The target was a bacterial protein containing a DUF6972 domain, and the sequence used may be just one domain of it. The site, approached here by a nanobody, spanned a helix, several strands and the loops between them, mixing hydrophobic side chains with glutamates.

Target sequence: MAYELKHIPKSIEGTPAAERLITREGAAHVFPDMATLARVENAIFEGGQFTGAIVRGGTVTERFGMMFKTPIGYRIAADGSRIPLYYGEAKISANGPYHVMPRIGPAR

Starting nanobody: QVQLAESGGGLVQPGGSLRLSCSASGGFNFKYYLGWYRQAPGKQRELVASILSRKNPITNYADSVKGRFTISRDNVEKRVYLEMNNLKPEDTAVYYCNAVGSGTQYWGQGTQVTVSS

A model of the two together, with the target as the first chain:
């Protein structure tokens, strides 16, 4: 059976979910819009590299990513700072939607 | 609705071999991530093997199957395969094909593999 899993909205700058994350955690890593997220996702799947797998609660999550030459997202902090991010990561697992997010570098 | 279809499962003796195949209905393109997962009764679905589908494919394997299983794909026939050699009773499970890309993740309905005397 095929499923459709969608991106979580809190990865997009200016959404209520992103703002709540900034308030709760002090900062969030966000794409500026859905178009950028889609472009980064396609690029990762076409030319990204496997950077590892983690097991958590019996679920394996595989990570794929790549560096970009221009900013693809930002770390936005509650103090107003907006720091450009150049690394895109996709995380794929059996138990839930896959995720794409901007990062400083590969997750471990 | 896109459907993935697995085939090639069956009953086999320990030490035997099977080749699983996965294809998709509709116009789905196997360009990106392709994976095989398995689930035994009472257990969580676990990764068996994956391939990032691009010009220079990258493959990954669960430690329990390394050296025995091989994931591959055929871009002309648009199929993904899992060659399973030196099968063990612990490999008994339903095997699922997984495809991910363009904001969508698809799963097949599974094919049973039983390794028993």
């Amino acid at each position: 059976m095929a499923y459709e899993l969608k991106h979580i909205p809190k990865s997009i700058e200016g959404t209520p979910a992103a703002e709540r994350l900034i308030t709760r955690e002090g900062a969030a890593h966000v794409f500026p819009d859905m178009a950028t997220l889609a472009r980064v996702e396609n690029a990762i799947f076409e030319g990204g590299q496997f950077t590892g797998a983690i097991v958590r609660g019996g679920t394996v999550t595989e990570r794929f990513g790549m560096m970009f030459k221009t900013p693809i997202g930002y770390r936005i902090a509650a103090d107003g700072s907006r720091i450009p991010l150049y690394y895109g990561e996709a995380k794929i697992s059996a138990n839930g939607p896959y995720h794409v997010m901007p990062r400083i570098g590969p997750a471990r | 609705q896109v459907q993935l279809a697995e085939s090639g499962g069956g009953l086999v003796q320990p030490g035997g071999s099977l080749r699983l195949s996965c294809s998709a209905s509709g116009g789905f393109n196997f360009k990106y991530y392709l994976g095989w997962y398995r689930q035994a009764p009472g257990k969580q679905r676990e990764l068996v093997a994956s391939i990032l589908s691009r010009k220079n494919p990258i493959t990954n394997y669960a430690d329990s199957v390394k050296g025995r299983f091989t994931i591959s794909r055929d871009n002309v026939e648009k199929r993904v395969y899992l060659e399973m050699n030196n099968l063990k009773p612990e490999d008994t499970a339903v095997y699922y094909c997984n495809a991910v890309g363009s904001g969508t993740q698809y799963w097949g309905q599974g094919t049973q593999v039983t390794v028993s005397s």

All structures and binding outcomes below were computed by a model, not measured. Numbering runs sequentially along each chain, without an antibody scheme. Every swap was in the nanobody, and each variant was made from and compared with the working design, meaning the best so far.

## Step 1: Y32G/I58M

The binder's Y32, in CDR1, rested against target F45, while its I58, in CDR2, only grazed target G48, Q49 and F50. The variant was a better predicted binder and became the working design. G32 gave up most of the F45 contact, but M58 settled against Q49 and F50. Flexible methionine may have fitted that surface well, though either swap could have supplied the gain.

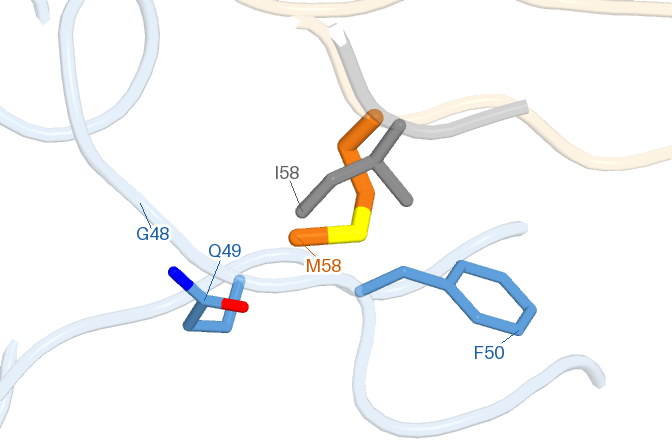
I58M beside target G48, Q49 and F50, with the old side chain gray, the new one orange and target residues blue. Dashes in these pictures mark polar contacts in a single prediction; only those that persist from model to model count as bonds in the text.

## Step 2: S50N/K55H

In CDR2, S50 hydrogen-bonded to target E62, and K55 brushed target E46. These swaps were expected to reduce affinity and were dropped. Both contacts persisted and new hydrogen bonds appeared elsewhere, but binder L47 lost its packing on target V60. The larger asparagine may have nudged the interface, or lysine's charge may have been missed near E46.

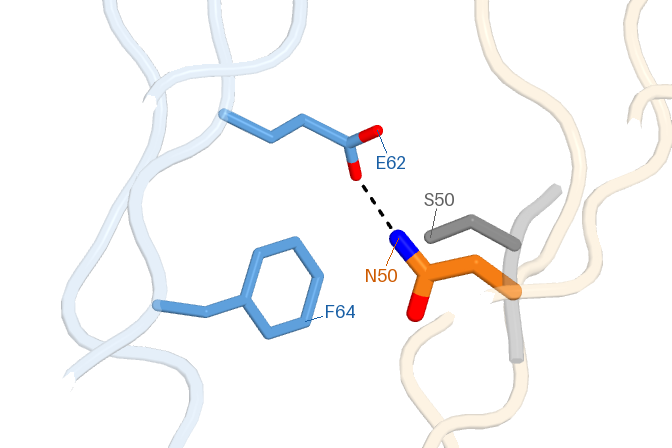
S50N with target E62 and F64.

## Step 3: S50E/G103L

Binder S50 bonded to target E62, and the backbone of G103, in CDR3, bonded to target E41 and Y98. By the model, the variant was far less likely to bind, and it could not be placed with confidence. A glutamate facing E62 would set two negative charges together, a plausible cause, although this pair alone could not clear the leucine.

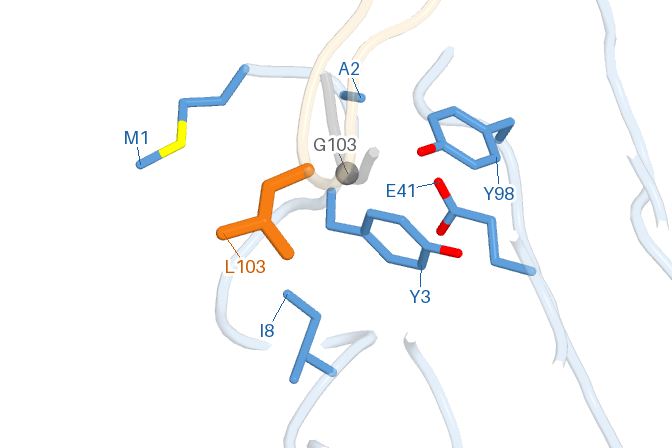
G103L laid onto the earlier design's pose, with target M1, A2, Y3, I8, E41 and Y98.

## Step 4: Y33E/S50T

Binder Y33, in CDR1, lay against target F45, E62, F64 and I92 and, like binder S50, hydrogen-bonded to E62. The result was a much poorer predicted binder with no reliable pose. Glutamate probably both removed the ring's hydrophobic packing and repelled E62. Threonine's share was unknown.

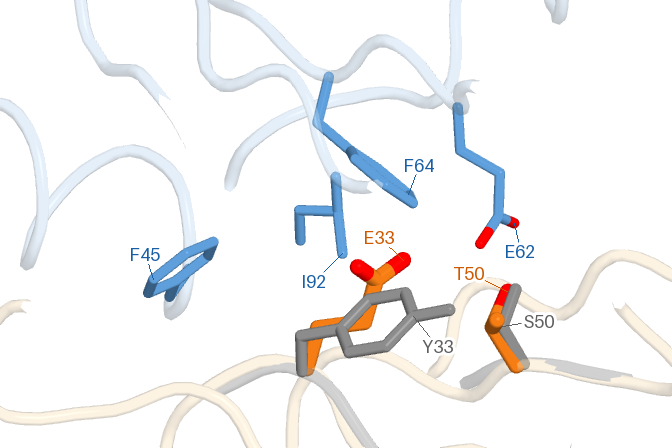
Y33E/S50T laid onto the earlier design's pose, with target F45, E62, F64 and I92.

## Step 5: S50R/M58L

These swaps replaced the serine bonded to target E62 and the methionine lying on target Q49 and F50. Predicted affinity fell sharply, and the model found no convincing placement. Arginine complements E62 in charge, but may have been too large for a space that suited serine.

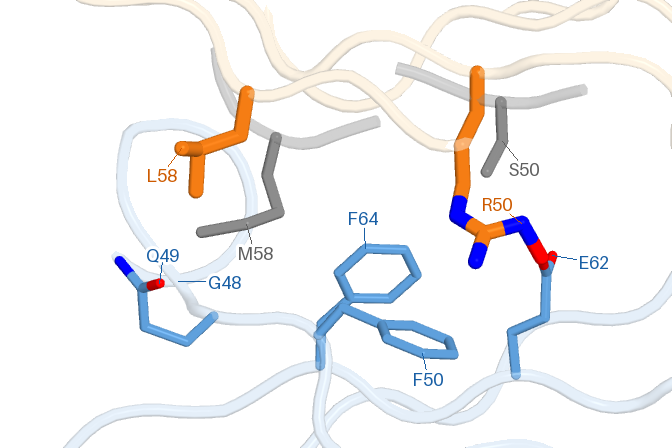
S50R/M58L with target G48, Q49, F50, E62 and F64.

## Step 6: V100I/G103L

In CDR3, V100 sat against target F45, I92 and Y98, while G103 bonded to target E41 and Y98 through its backbone. This variant was far more likely to bind, by the model, and became the working design.

I100 kept valine's partners with an extra carbon. L103 kept the backbone bonds, added one to target H7, and packed against H7 and the helix residues L37, A38 and E41. Framework R45 of the binder also traded packing on target A94 for hydrogen bonds to A94 and N95. Burying more hydrophobic surface probably helped, though the swaps were not separated. Leucine's presence here also pointed to S50E as the trouble in step 3.

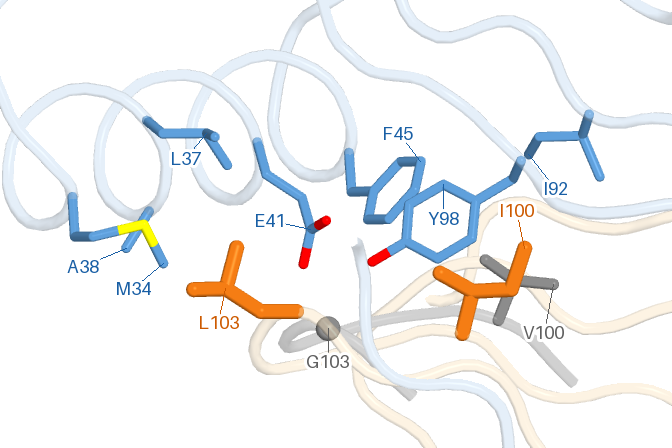
V100I/G103L with target M34, L37, A38, E41, F45, I92 and Y98.

## Step 7: R54T/L103Y

Binder R54, in CDR2, touched target E46 and G47 and bonded to the G48 backbone, while L103 lay against the target helix. The pair was expected to reduce affinity greatly. T54 kept only E46. Y103 still touched L37 and A38 but lost the bonds to H7 and Y98, and binder R45 lost its bonds too. Both a shortened reach at 54 and an oversized ring at 103 could have contributed.

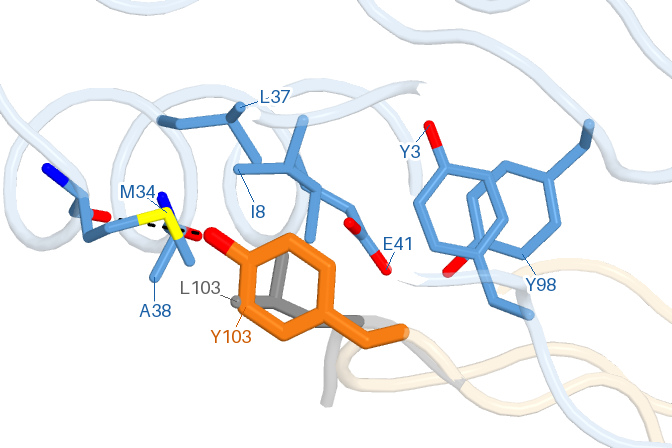
L103Y with target Y3, I8, M34, L37, A38, E41 and Y98.

## Step 8: M58L/L103S

Binder M58 covered target Q49 and F50, and L103 covered target H7, L37, A38 and E41. The model made this a poorer binder. L58 kept its partners and added target F64. S103 hydrogen-bonded to E41 but lost leucine's packing, and binder S102 and T104 lost their backbone bonds. A polar contact apparently did not replace the hydrophobic fit.

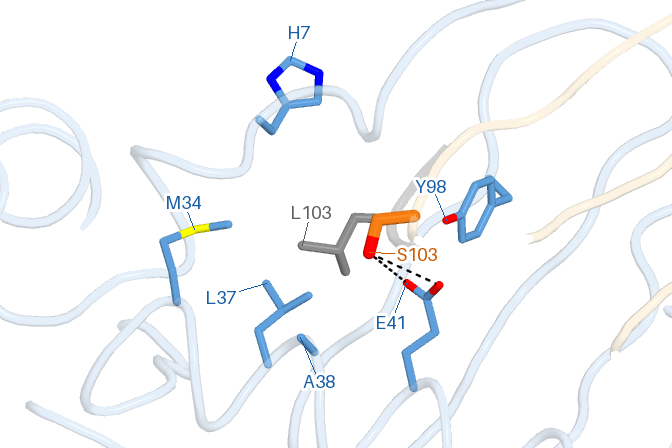
L103S with target H7, M34, L37, A38, E41 and Y98.

## Step 9: M58I/Q105R

Binder M58, on target Q49 and F50, reverted to isoleucine. Q105, in CDR3, had touched target Y98 and paired backbones with target L5. Expected affinity was about unchanged, so the working design stayed. I58 touched only F50, while R105 kept Y98, paired with E4 instead and bonded to the S93 and G96 backbones. Either both swaps mattered little or their effects cancelled.

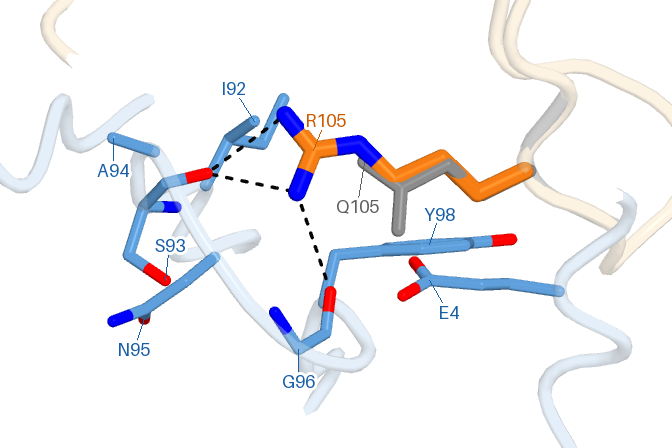
Q105R with target E4, I92, S93, A94, N95, G96 and Y98.

## Step 10: I100F/G101F

Binder I100 nestled among target F45, I92 and Y98, and its neighbour G101 scarcely reached target E41. With two phenylalanines, the design was much less likely to bind, by the model. F100 lost F45, F101 gained nothing, and binder L103 slipped off target A38. The rings probably distorted CDR3, and a new salt bridge from binder K31 to target E46 did not compensate.

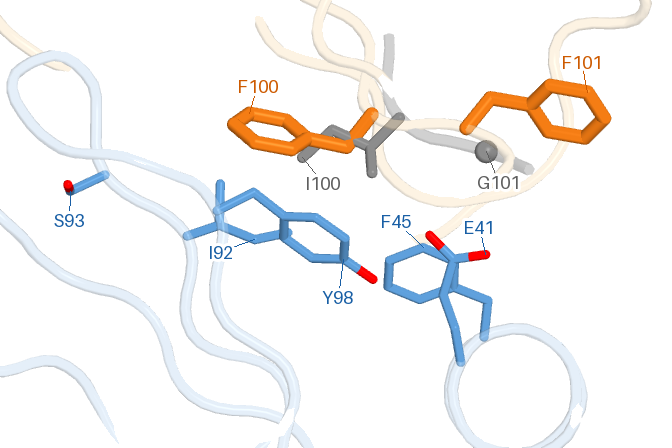
I100F/G101F with target E41, F45, I92, S93 and Y98.

## Step 11: G101Y/L103F

Binder G101 only skimmed target E41, whereas L103 pressed against the helix. A far poorer predicted binder resulted. Y101 added no real contact. F103 reached target I8 and M34 but no longer packed on E41, and binder R54 lost its hold on target E46 and G48. The added bulk may have shifted the whole nanobody.

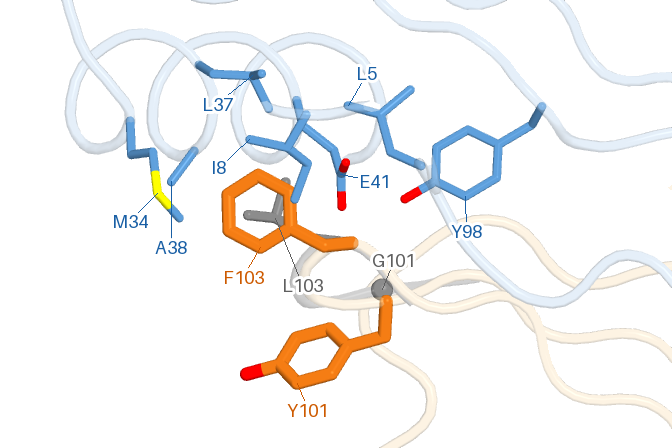
G101Y/L103F with target L5, I8, M34, L37, A38, E41 and Y98.

## Step 12: M58L/Y106F

Binder M58 met target Q49 and F50, and Y106, in CDR3, met target E4. The variant was about as likely to bind as before, by the model, and was not kept. L58 lay on target F50 and F64, while F106 had no stable partner. Leucine thus seemed acceptable at 58, implicating S50R in step 5 and L103S in step 8.

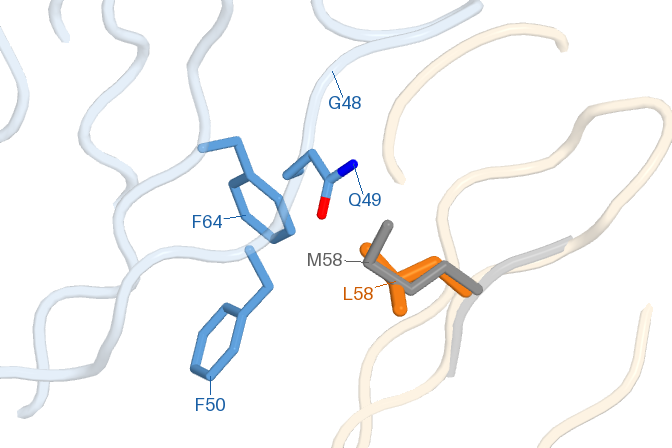
M58L with target G48, Q49, F50 and F64.

## Step 13: K31L/S53N

K31, in CDR1, made glancing contact with target E46, and S53, in CDR2, had no consistent partner. The swaps were expected to enhance affinity, and both entered the working design. L31 made no lasting contact and N53 only brushed E46, so their own contacts did not explain the gain. The effect may have been indirect, since binder R54 gained a bond to the target F45 backbone while binder L52 left F45.

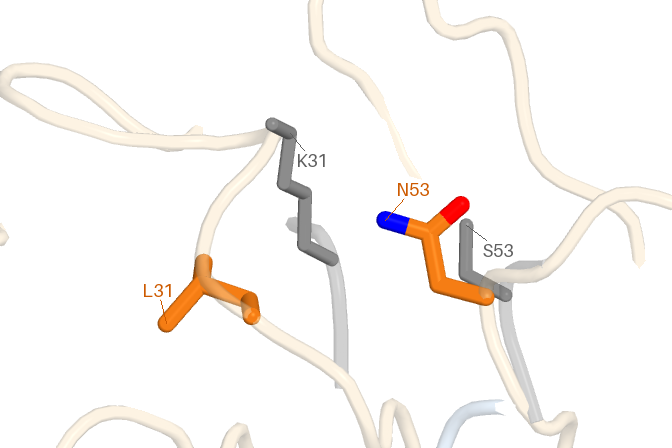
K31L/S53N, with no target residue close enough to be drawn.

## Step 14: G32D/T104R

Binder G32 hardly touched target F45, and the backbone of T104, in CDR3, bonded to target Y98. This was a poorer predicted binder. R104 formed a salt bridge with target E4 but lost the Y98 bond. D32 packed on F45, yet brought its negative charge close to target E41. That repulsion or the lost bond may have outweighed the new contacts.

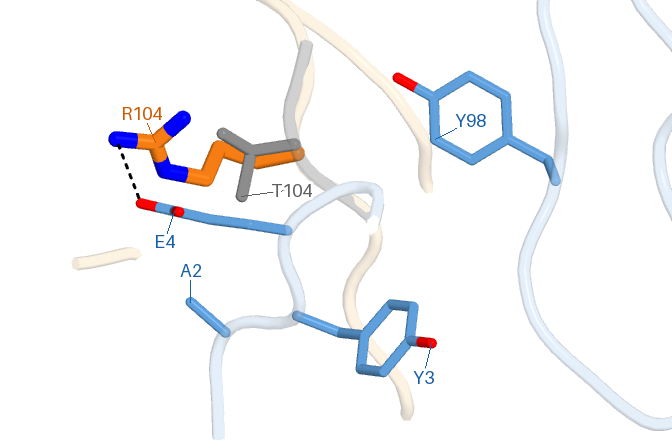
T104R with target A2, Y3, E4 and Y98.

## Step 15: I100M/L103A

Binder I100 contacted target F45, I92 and Y98, and L103 contacted target L37, A38 and E41. Modelled binding became far less likely, with no trustworthy pose. Alanine presumably left the helix uncovered, while methionine may have lacked isoleucine's compact, branched fit.

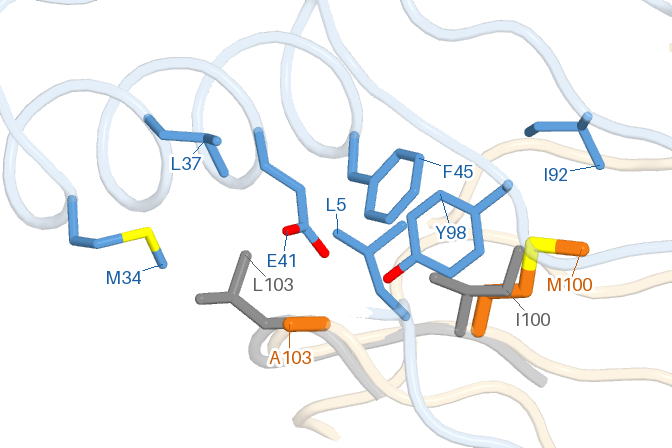
I100M/L103A with target L5, M34, L37, E41, F45, I92 and Y98.

## Step 16: N53Y/T104I

Binder N53 grazed target E46, and T104 made its backbone bond to target Y98. A large loss of affinity was predicted. Y53 still only grazed E46, I104 lost the Y98 bond, and binder R54 lost its bond to target F45. Larger side chains may have disturbed the loops without finding useful packing.

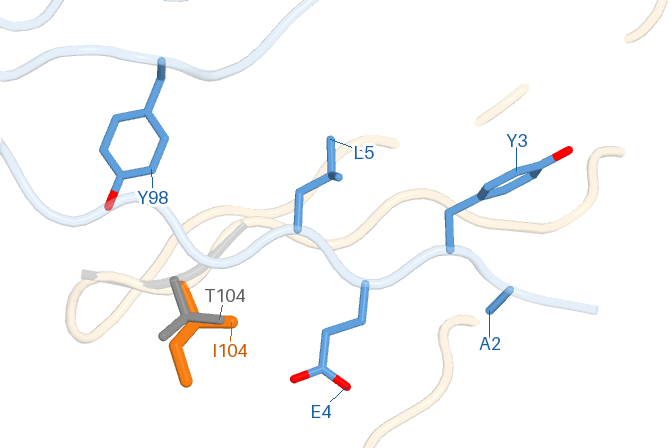
T104I with target A2, Y3, E4, L5 and Y98.

## Step 17: I100A/Y106I

Binder I100 bridged target F45, I92 and Y98, while Y106 now rested on target A2. The variant was a much poorer predicted binder. A100 reached only Y98, I106 scarcely met A2, and binder L103 stopped packing on target E41. A gap at 100 was the likelier cause, since losing the contact at 106 had seemed harmless in step 12.

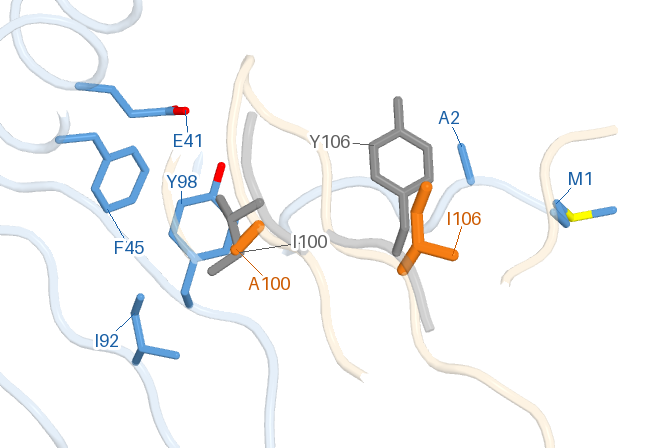
I100A/Y106I with target M1, A2, E41, F45, I92 and Y98.

## Step 18: G101N/L103Y

Binder G101 lay just within reach of target E41, and L103 sat on target L37, A38 and E41. The pair was expected to reduce affinity substantially. N101 gained nothing. Y103 spread onto target L5, I8 and M34 and bonded to the M34 backbone, but lost its packing on E41. A wider footprint was evidently no guarantee of fit, although the loop may also have needed glycine at 101.

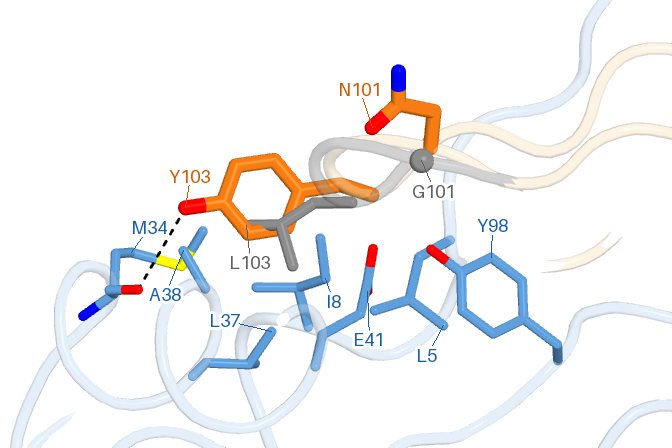
G101N/L103Y with target L5, I8, M34, L37, A38, E41 and Y98.

## Step 19: Y33N/L103N

Binder Y33 covered target F45, F64 and I92 and bonded to E62, while L103 covered the target helix. By the model, this design was far less likely to bind, and its position was uncertain. Small, polar asparagines probably could not replace either patch of hydrophobic packing.

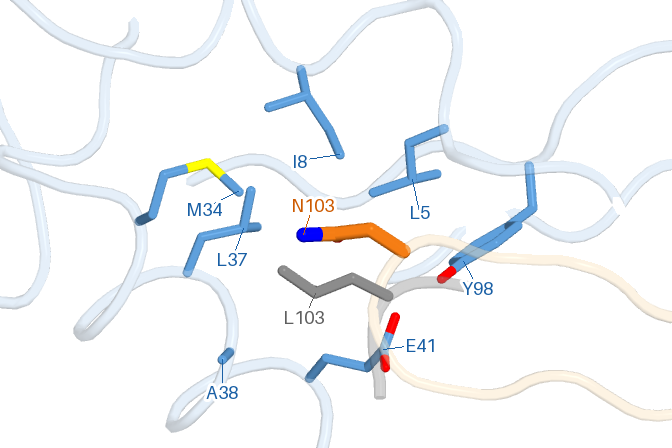
L103N laid onto the earlier design's pose, with target L5, I8, M34, L37, A38, E41 and Y98.

## What the target wants

The best design came from step 13 and carried K31L/Y32G/S53N/I58M/V100I/G103L. It was a far better predicted binder than the start, with a confidently modelled interface.

Final nanobody: QVQLAESGGGLVQPGGSLRLSCSASGGFNFLGYLGWYRQAPGKQRELVASILNRKNPMTNYADSVKGRFTISRDNVEKRVYLEMNNLKPEDTAVYYCNAIGSLTQYWGQGTQVTVSS

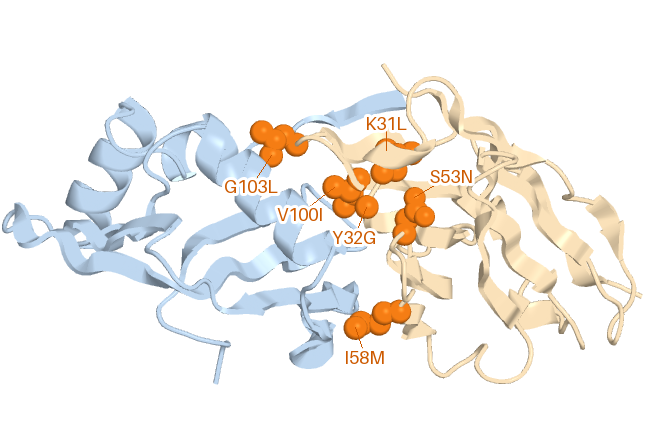
The whole final complex, with the target pale blue, the binder pale orange and side chains that differ from the start as orange spheres.

The predictions favored well-fitted hydrophobic side chains in CDR3: isoleucine at binder position 100, against target F45, I92 and Y98, and leucine at 103, against target L37, A38 and E41. They also favored keeping binder Y33, which combined ring packing with a bond to target E62, and the small S50, bonded to the same glutamate. Binder R54, framework R45 and the CDR3 backbone supplied further hydrogen bonds. Position 58, over target F50, appeared to accept methionine, leucine or isoleucine, and 105 and 106 allowed some variation.

The predictions argued against acidic residues near target E41 or E62, anything larger than serine at binder 50, aromatic or small replacements at 100 and 103, and replacing G101 or T104. Because swaps always came in pairs, these preferences remained inferences, but new hydrogen bonds and salt bridges repeatedly failed to make up for disturbed packing or lost backbone bonds.